User: Arginine is the signature residue of this site on a YlxR family protein from Actinomycetes, recurring across its strands, loops and helices. I have a 63-residue minibinder for it.

Target: MAHRPESPVRPDDVPSPGPVRTCIGCRARVTKSELLRVTAGSGPDGRPAVVPDPDGTAPGRGAHLHPTTGCYDLAVRRKAFSRALRISPGAGGVSSAPVGEYVASRAAAAPHEPSDPTDPLNRDWSNSS

Starting binder: PYVYGLEYYSVDQLYRMLDRFKLEGRWYNAYDVLMEINNRPDYVDVEYMNRQWDYVEAKLDAQ

Model: All structures and outcomes here come from computation, not experiment. Each round makes swaps in the binder and compares the result with the parent sequence, the best design so far.

User: Asn50, in helix 3, grazes target Arg27. Explain what Asn50→Lys does to binding.

Model: It leaves predicted binding about the same, so the parent stays. Lysine makes no lasting contact, suggesting that this position contributes little.

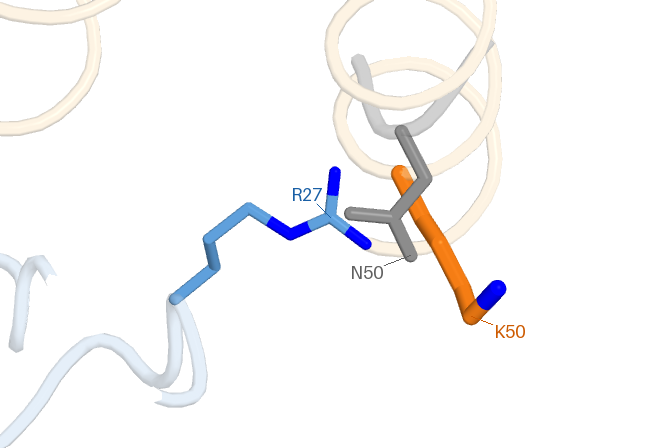
Asn50→Lys near target Arg27, with the old side chain gray, the new one orange and target residues blue. Here and below, any dashes link polar atoms that lie close in one sampled model; only those that persist from model to model count as bonds in the text.

User: Glu57, in helix 3, forms salt bridges with target Arg27 and Arg78. Is the binder improved by Glu57→Asn?

Model: It appears not; predicted binding worsens. The pose shifts, and asparagine hydrogen-bonds to target Arg83 instead. A short, neutral amide probably cannot replace a carboxylate between arginines.

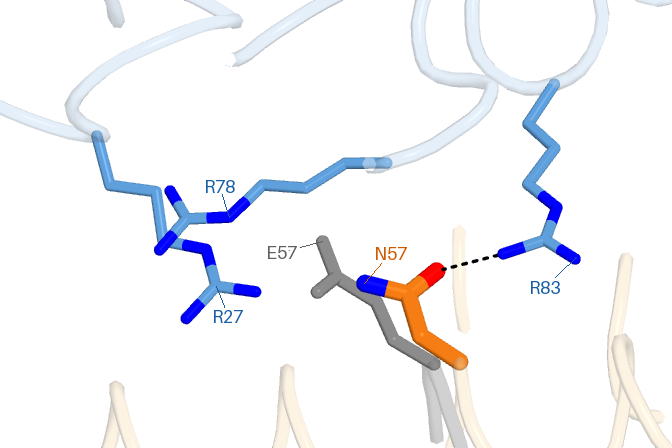
Glu57→Asn with target Arg27, Arg78 and Arg83.

User: Asp54, on the same helix, also pairs with target Arg27. How would you describe the impact of Asp54→Asn?

Model: Negligible, by prediction, and the parent stands. Asparagine only brushes Arg27, so this salt bridge seems more dispensable than those of binder Glu57.

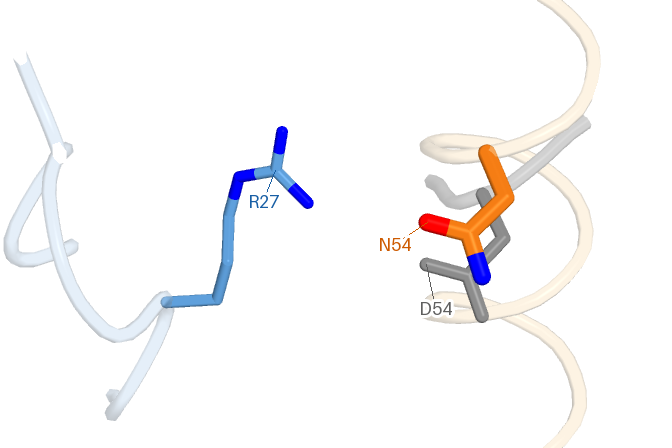
Asp54→Asn beside target Arg27.

User: Trp53, in helix 3, rests against target Arg27. What does Trp53→Phe do?

Model: It greatly enhances predicted binding, and this becomes the parent sequence. Phenylalanine still lies against Arg27. Binder Asn38 gains hydrogen bonds involving the backbone with target Thr22 and Arg27, and binder Asp61 gains a salt bridge to target Lys79. The smaller ring may let the surfaces settle closer.

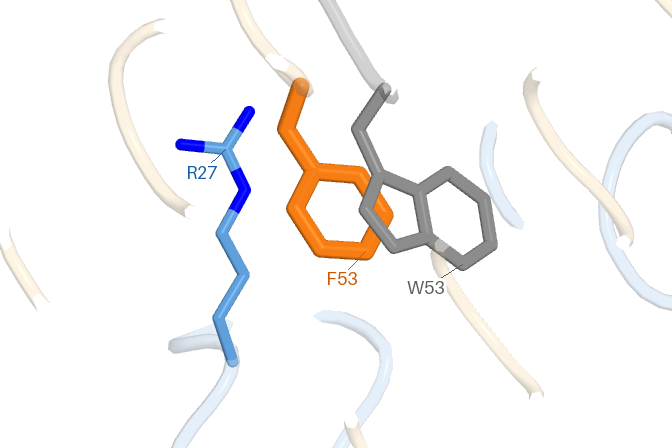
Trp53→Phe beside target Arg27.

User: Asp32, in helix 2, forms salt bridges with target Arg61 and Arg86. Does Asp32→Leu improve the binder?

Model: It appears not; modelled binding weakens. Leucine lies against Arg86, and the backbone of binder Val3 gains a hydrogen bond to that arginine, but binder Tyr31 loses touch with target Ala84. Leaving those arginines without an acidic partner is the likely cost.

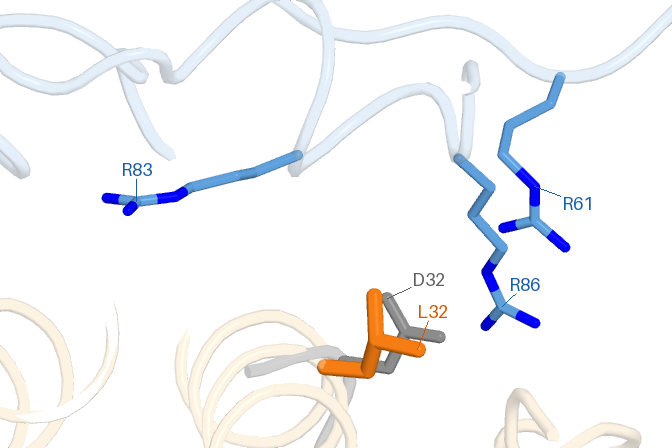
Asp32→Leu with target Arg61, Arg83 and Arg86.

User: Asn38, in helix 2, hydrogen-bonds to target Thr22 and the backbone of Arg27. Its own backbone bonds to target Thr22 and Arg29, and it nestles against Arg29. What is the impact of Asn38→Tyr?

Model: Strongly negative, most likely. The prediction finds no reliable placement for the binder. A bulky ring presumably cannot fit where the small amide makes its bonds.

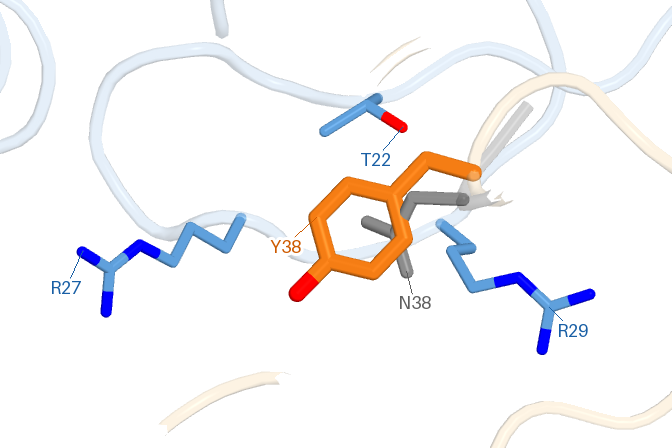
Asn38→Tyr laid onto the earlier pose, with target Thr22, Arg27 and Arg29.

User: In a binder loop, Arg40 bonds through its backbone to target Arg29, and Val44 leans on the same arginine. Asp54 pairs with target Arg27. Explain what Arg40→Lys, Val44→Lys and Asp54→Asn do together.

Model: They severely impair predicted binding. The pose shifts, Lys40 hardly reaches Arg29, and Lys44 puts a positive charge against it. Asn54 hydrogen-bonds to Arg27, and binder Tyr28 meets target Arg83, but binder Asn38 loses its backbone bond to target Thr22. Since Asp54→Asn was harmless earlier, the lysines are the likelier cause, perhaps through repulsion.

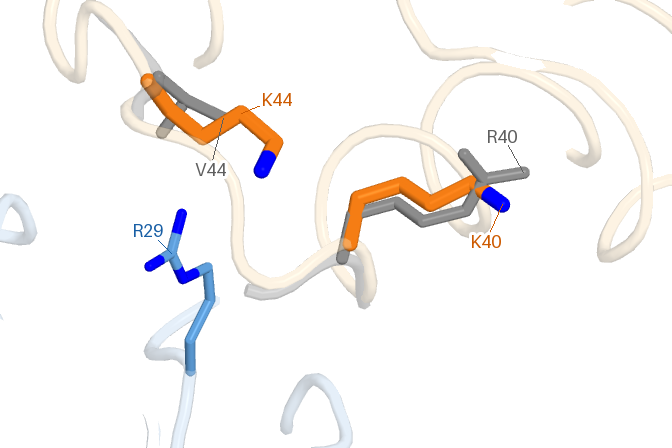
Val44→Lys and Arg40→Lys near target Arg29, with the old binder laid onto the new pose.

User: Asp12, in helix 1, has no stable target contact. In the loop, Asn39 touches target Arg21 and hydrogen-bonds to target Thr22, including its backbone, while Asp42's backbone bonds to target Arg29. Do Asp12→Arg, Asn39→Asp and Asp42→Gly help?

Model: It appears so; predicted binding improves, and all three enter the parent sequence. Arg12 makes no stable contact, Asp39 and Gly42 preserve the old ones, and binder Val3 gains a backbone bond to target Arg86. A negative charge may suit Arg21, and glycine may ease the turn, but no swap can be credited alone.

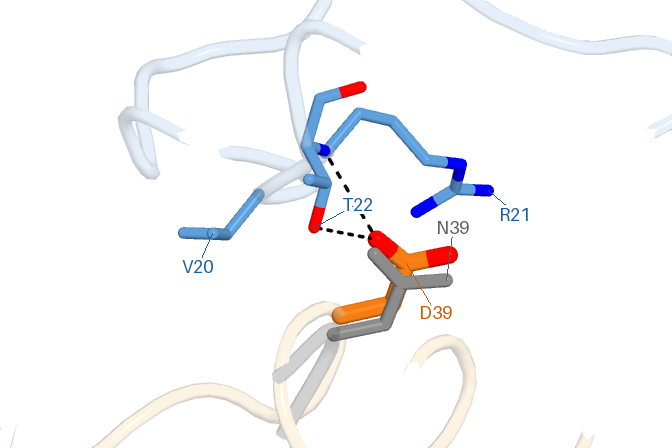
Asn39→Asp with target Val20, Arg21 and Thr22.

User: Tyr4, in the opening loop, skims target Arg86. Asp32 pairs with target Arg61 and Arg86, while neighboring Val33 has no steady contact. How would you describe Tyr4→Glu, Asp32→Leu and Val33→Thr?

Model: Negative, according to the prediction. Glu4 forms a salt bridge with Arg86, Leu32 lies against that arginine, and Thr33 stays uninvolved. The pose shifts, with binder Tyr28 engaging target Arg83 and binder Tyr31 leaving target Ala84. The lost pairing with Arg61 may contribute.

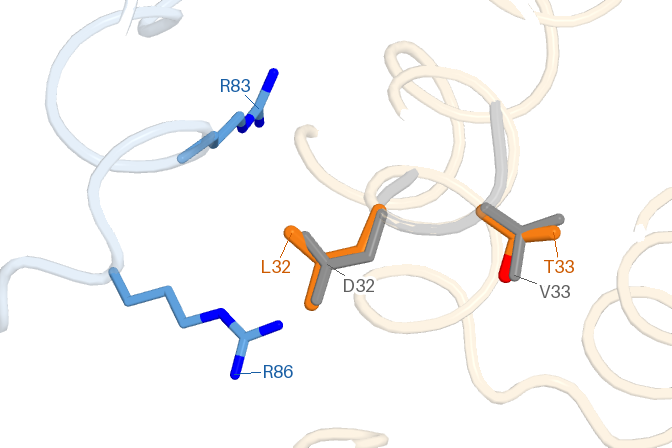
Asp32→Leu and Val33→Thr near target Arg83 and Arg86, with the old binder laid onto the new pose.

User: Arg26, in a binder loop, has no lasting target contact. What does Arg26→Gln do alongside Tyr4→Glu and Asp32→Leu, at those same positions facing target Arg86?

Model: The combination sharply impairs predicted binding. Glu4 and Leu32 meet Arg86 as before, neither pairs with target Arg61, and Gln26 stays off the target. The contacts do not explain why the drop is so large.

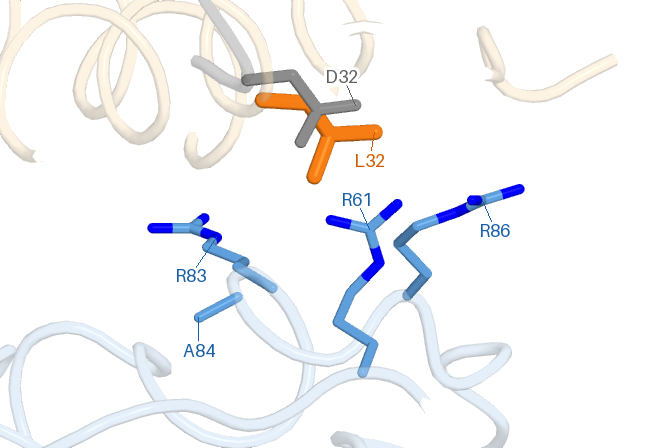
Asp32→Leu with target Arg61, Arg83, Ala84 and Arg86.

User: Asn38 bonds to target Thr22, Arg27 and Arg29. In helix 3, Glu57 pairs with target Arg27 and Leu60 rests on target Arg83. Is the binder improved by Asn38→Leu, Glu57→Arg and Leu60→Arg?

Model: It appears not; predicted binding is far worse, and the binder docks differently. Leu38 lands on target Cys26, Gly70, Cys71 and Leu74. Arg57 grazes target Thr69, Ala107 and Ala108, and Arg60 finds no steady partner. Losing the amide while facing arginines with more arginines plausibly undoes the original fit.

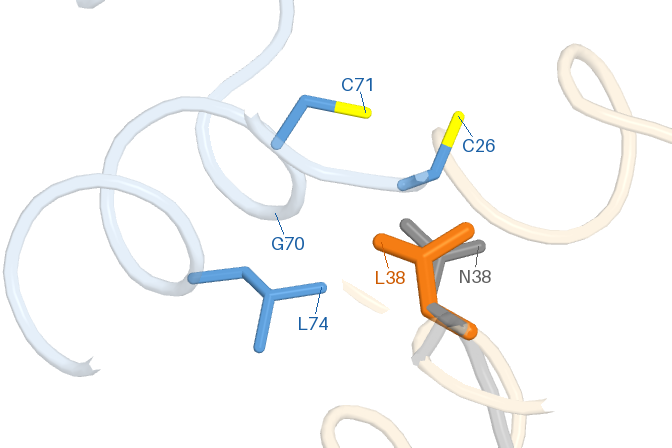
Asn38→Leu with target Cys26, Gly70, Cys71 and Leu74, with the old binder laid onto the new pose.

User: Tyr31, in helix 2, covers target Arg83 and Ala84. Glu57 and Leu60 still meet target Arg27 and Arg83, respectively. What is the impact of Tyr31→Met, Glu57→Tyr and Leu60→Glu?

Model: Very negative, most likely, with no dependable pose predicted. The swaps remove a salt bridge and alter the nonpolar packing around Arg83, and either could be responsible.

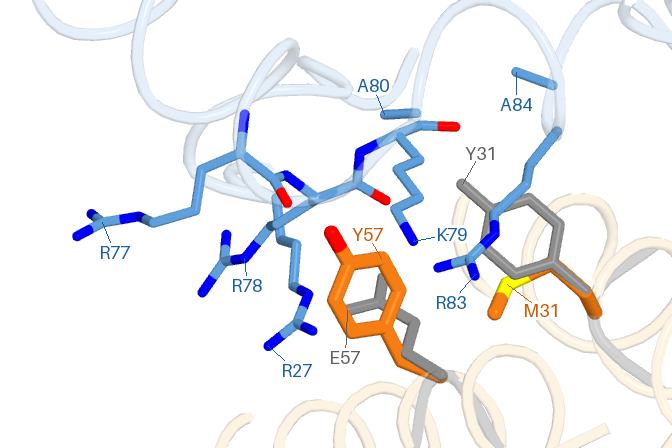
Glu57→Tyr and Tyr31→Met laid onto the earlier pose, with target Arg27, Arg77, Arg78, Lys79, Ala80, Arg83 and Ala84.

User: Tyr28, in helix 2, just brushes target Arg83. Tyr4 still skims target Arg86, and Asp32 pairs with target Arg61 and Arg86. Explain what Tyr4→Glu, Tyr28→Asp and Asp32→Leu do.

Model: They enhance predicted binding, and this is the new parent sequence. Glu4 now bridges to Arg61 as well as Arg86, apparently taking over Asp32's role while Leu32 packs against Arg86. Asp28 has no steady contact. The other two swaps lost with different companions, so Asp28 may help indirectly, perhaps by adding negative charge near a positive surface.

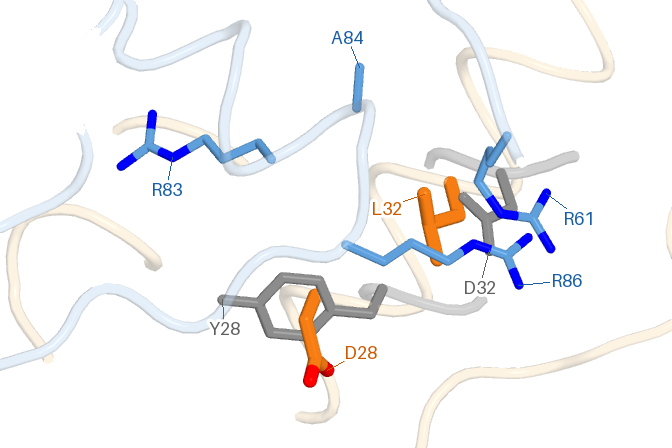
Asp32→Leu and Tyr28→Asp with target Arg61, Arg83, Ala84 and Arg86.

User: Arg40's backbone bonds to target Arg29. Glu57 pairs with target Arg27 and touches target Arg78, and Asp61, in helix 3, pairs with target Lys79 and Arg83. Do Arg40→Ile, Glu57→Met and Asp61→Glu improve things?

Model: It appears not; modelled binding falls steeply. Ile40 scarcely touches Arg29, Met57 only packs against Arg27, and Glu61 merely grazes Arg78. Binder Glu4 also loses its salt bridge to target Arg86. The widespread loss of charge pairing probably explains the result.

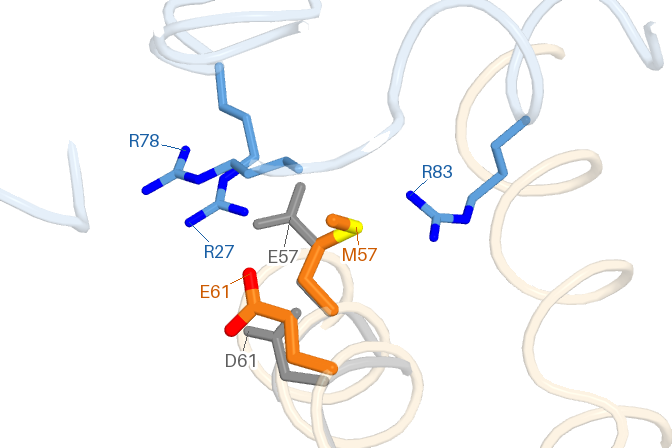
Glu57→Met and Asp61→Glu near target Arg27, Arg78 and Arg83, with the old binder laid onto the new pose.

User: Arg12 is off the interface, Asn38 bonds to target Thr22, Arg27 and Arg29, and Val44 leans on Arg29. How would you describe Arg12→Met, Asn38→Trp and Val44→Tyr?

Model: Strongly negative, by prediction, and no credible pose emerges. Large rings probably crowd the region around Arg29. That echoes Asn38→Tyr, although the effects are not separated here.

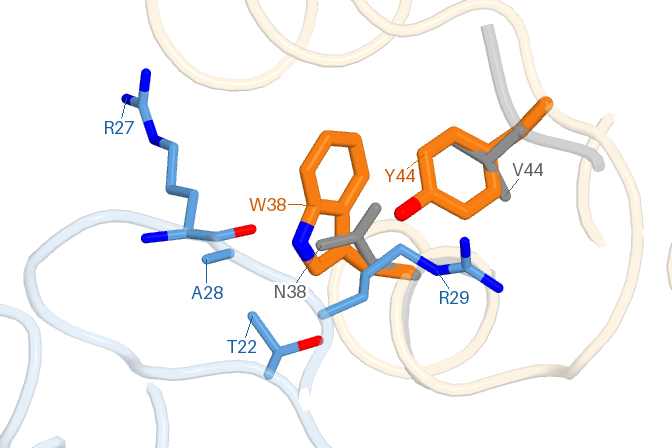
Asn38→Trp and Val44→Tyr laid onto the earlier pose, with target Thr22, Arg27, Ala28 and Arg29.

User: Phe53 rests on target Arg27, Asp54 and Glu57 pair with it, and Glu57 also touches target Arg78. What do Phe53→Tyr, Asp54→Ala and Glu57→Phe do?

Model: They greatly impair predicted binding, leaving the binder's placement uncertain. Arg27 loses its acidic partners and faces added bulk, which likely disrupts the fit.

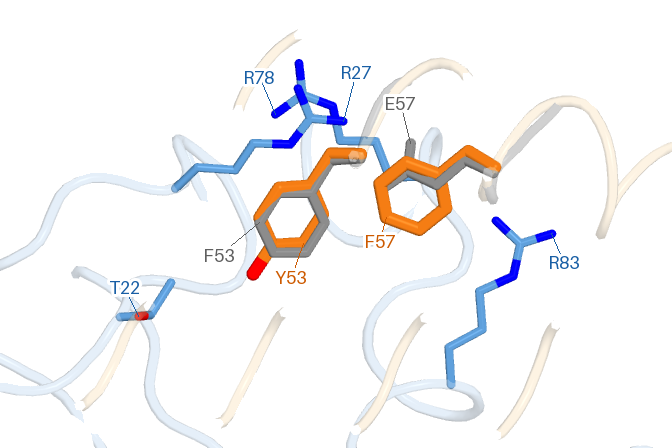
Glu57→Phe and Phe53→Tyr laid onto the earlier pose, with target Thr22, Arg27, Arg78 and Arg83.

User: Which design is best overall?

Model: The one carrying Tyr4→Glu, Asp12→Arg, Tyr28→Asp, Asp32→Leu, Asn39→Asp, Asp42→Gly and Trp53→Phe. It has a confidently modelled interface and is predicted to bind far better than the start.

Final binder: PYVEGLEYYSVRQLYRMLDRFKLEGRWDNAYLVLMEINDRPGYVDVEYMNRQFDYVEAKLDAQ

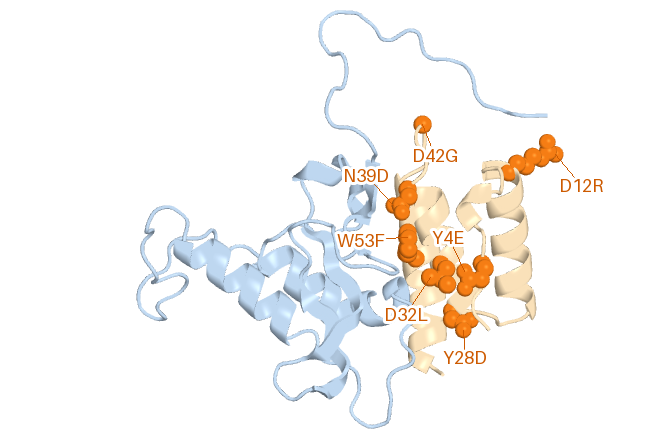
The whole final complex, with the target pale blue, the binder pale orange and side chains that differ from the start as orange spheres.

User: What does this target want from a binder?

Model: The predictions favor well-placed acids for its arginines, with nonpolar groups packed alongside. At target Arg27, that means binder Glu57 and phenylalanine rather than tryptophan at 53, while Asp54's charge seems optional. Target Lys79 and Arg83 pair with binder Asp61, and binder Tyr31 and Leu60 pack around Arg83. Target Arg61 and Arg86 favor an acid able to reach both, either binder Asp32 or, in the design with Asp28 and Leu32, Glu4.

Around target Thr22 and Arg29, the predictions favor binder Asn38's small amide, hydrogen bonding from Asp39, backbone bonds from positions 40 and 42, and a compact Val44. They disfavor replacing Asn38 or Glu57 and, judging from combined swaps, adding positive charge or bulky rings beside target Arg29.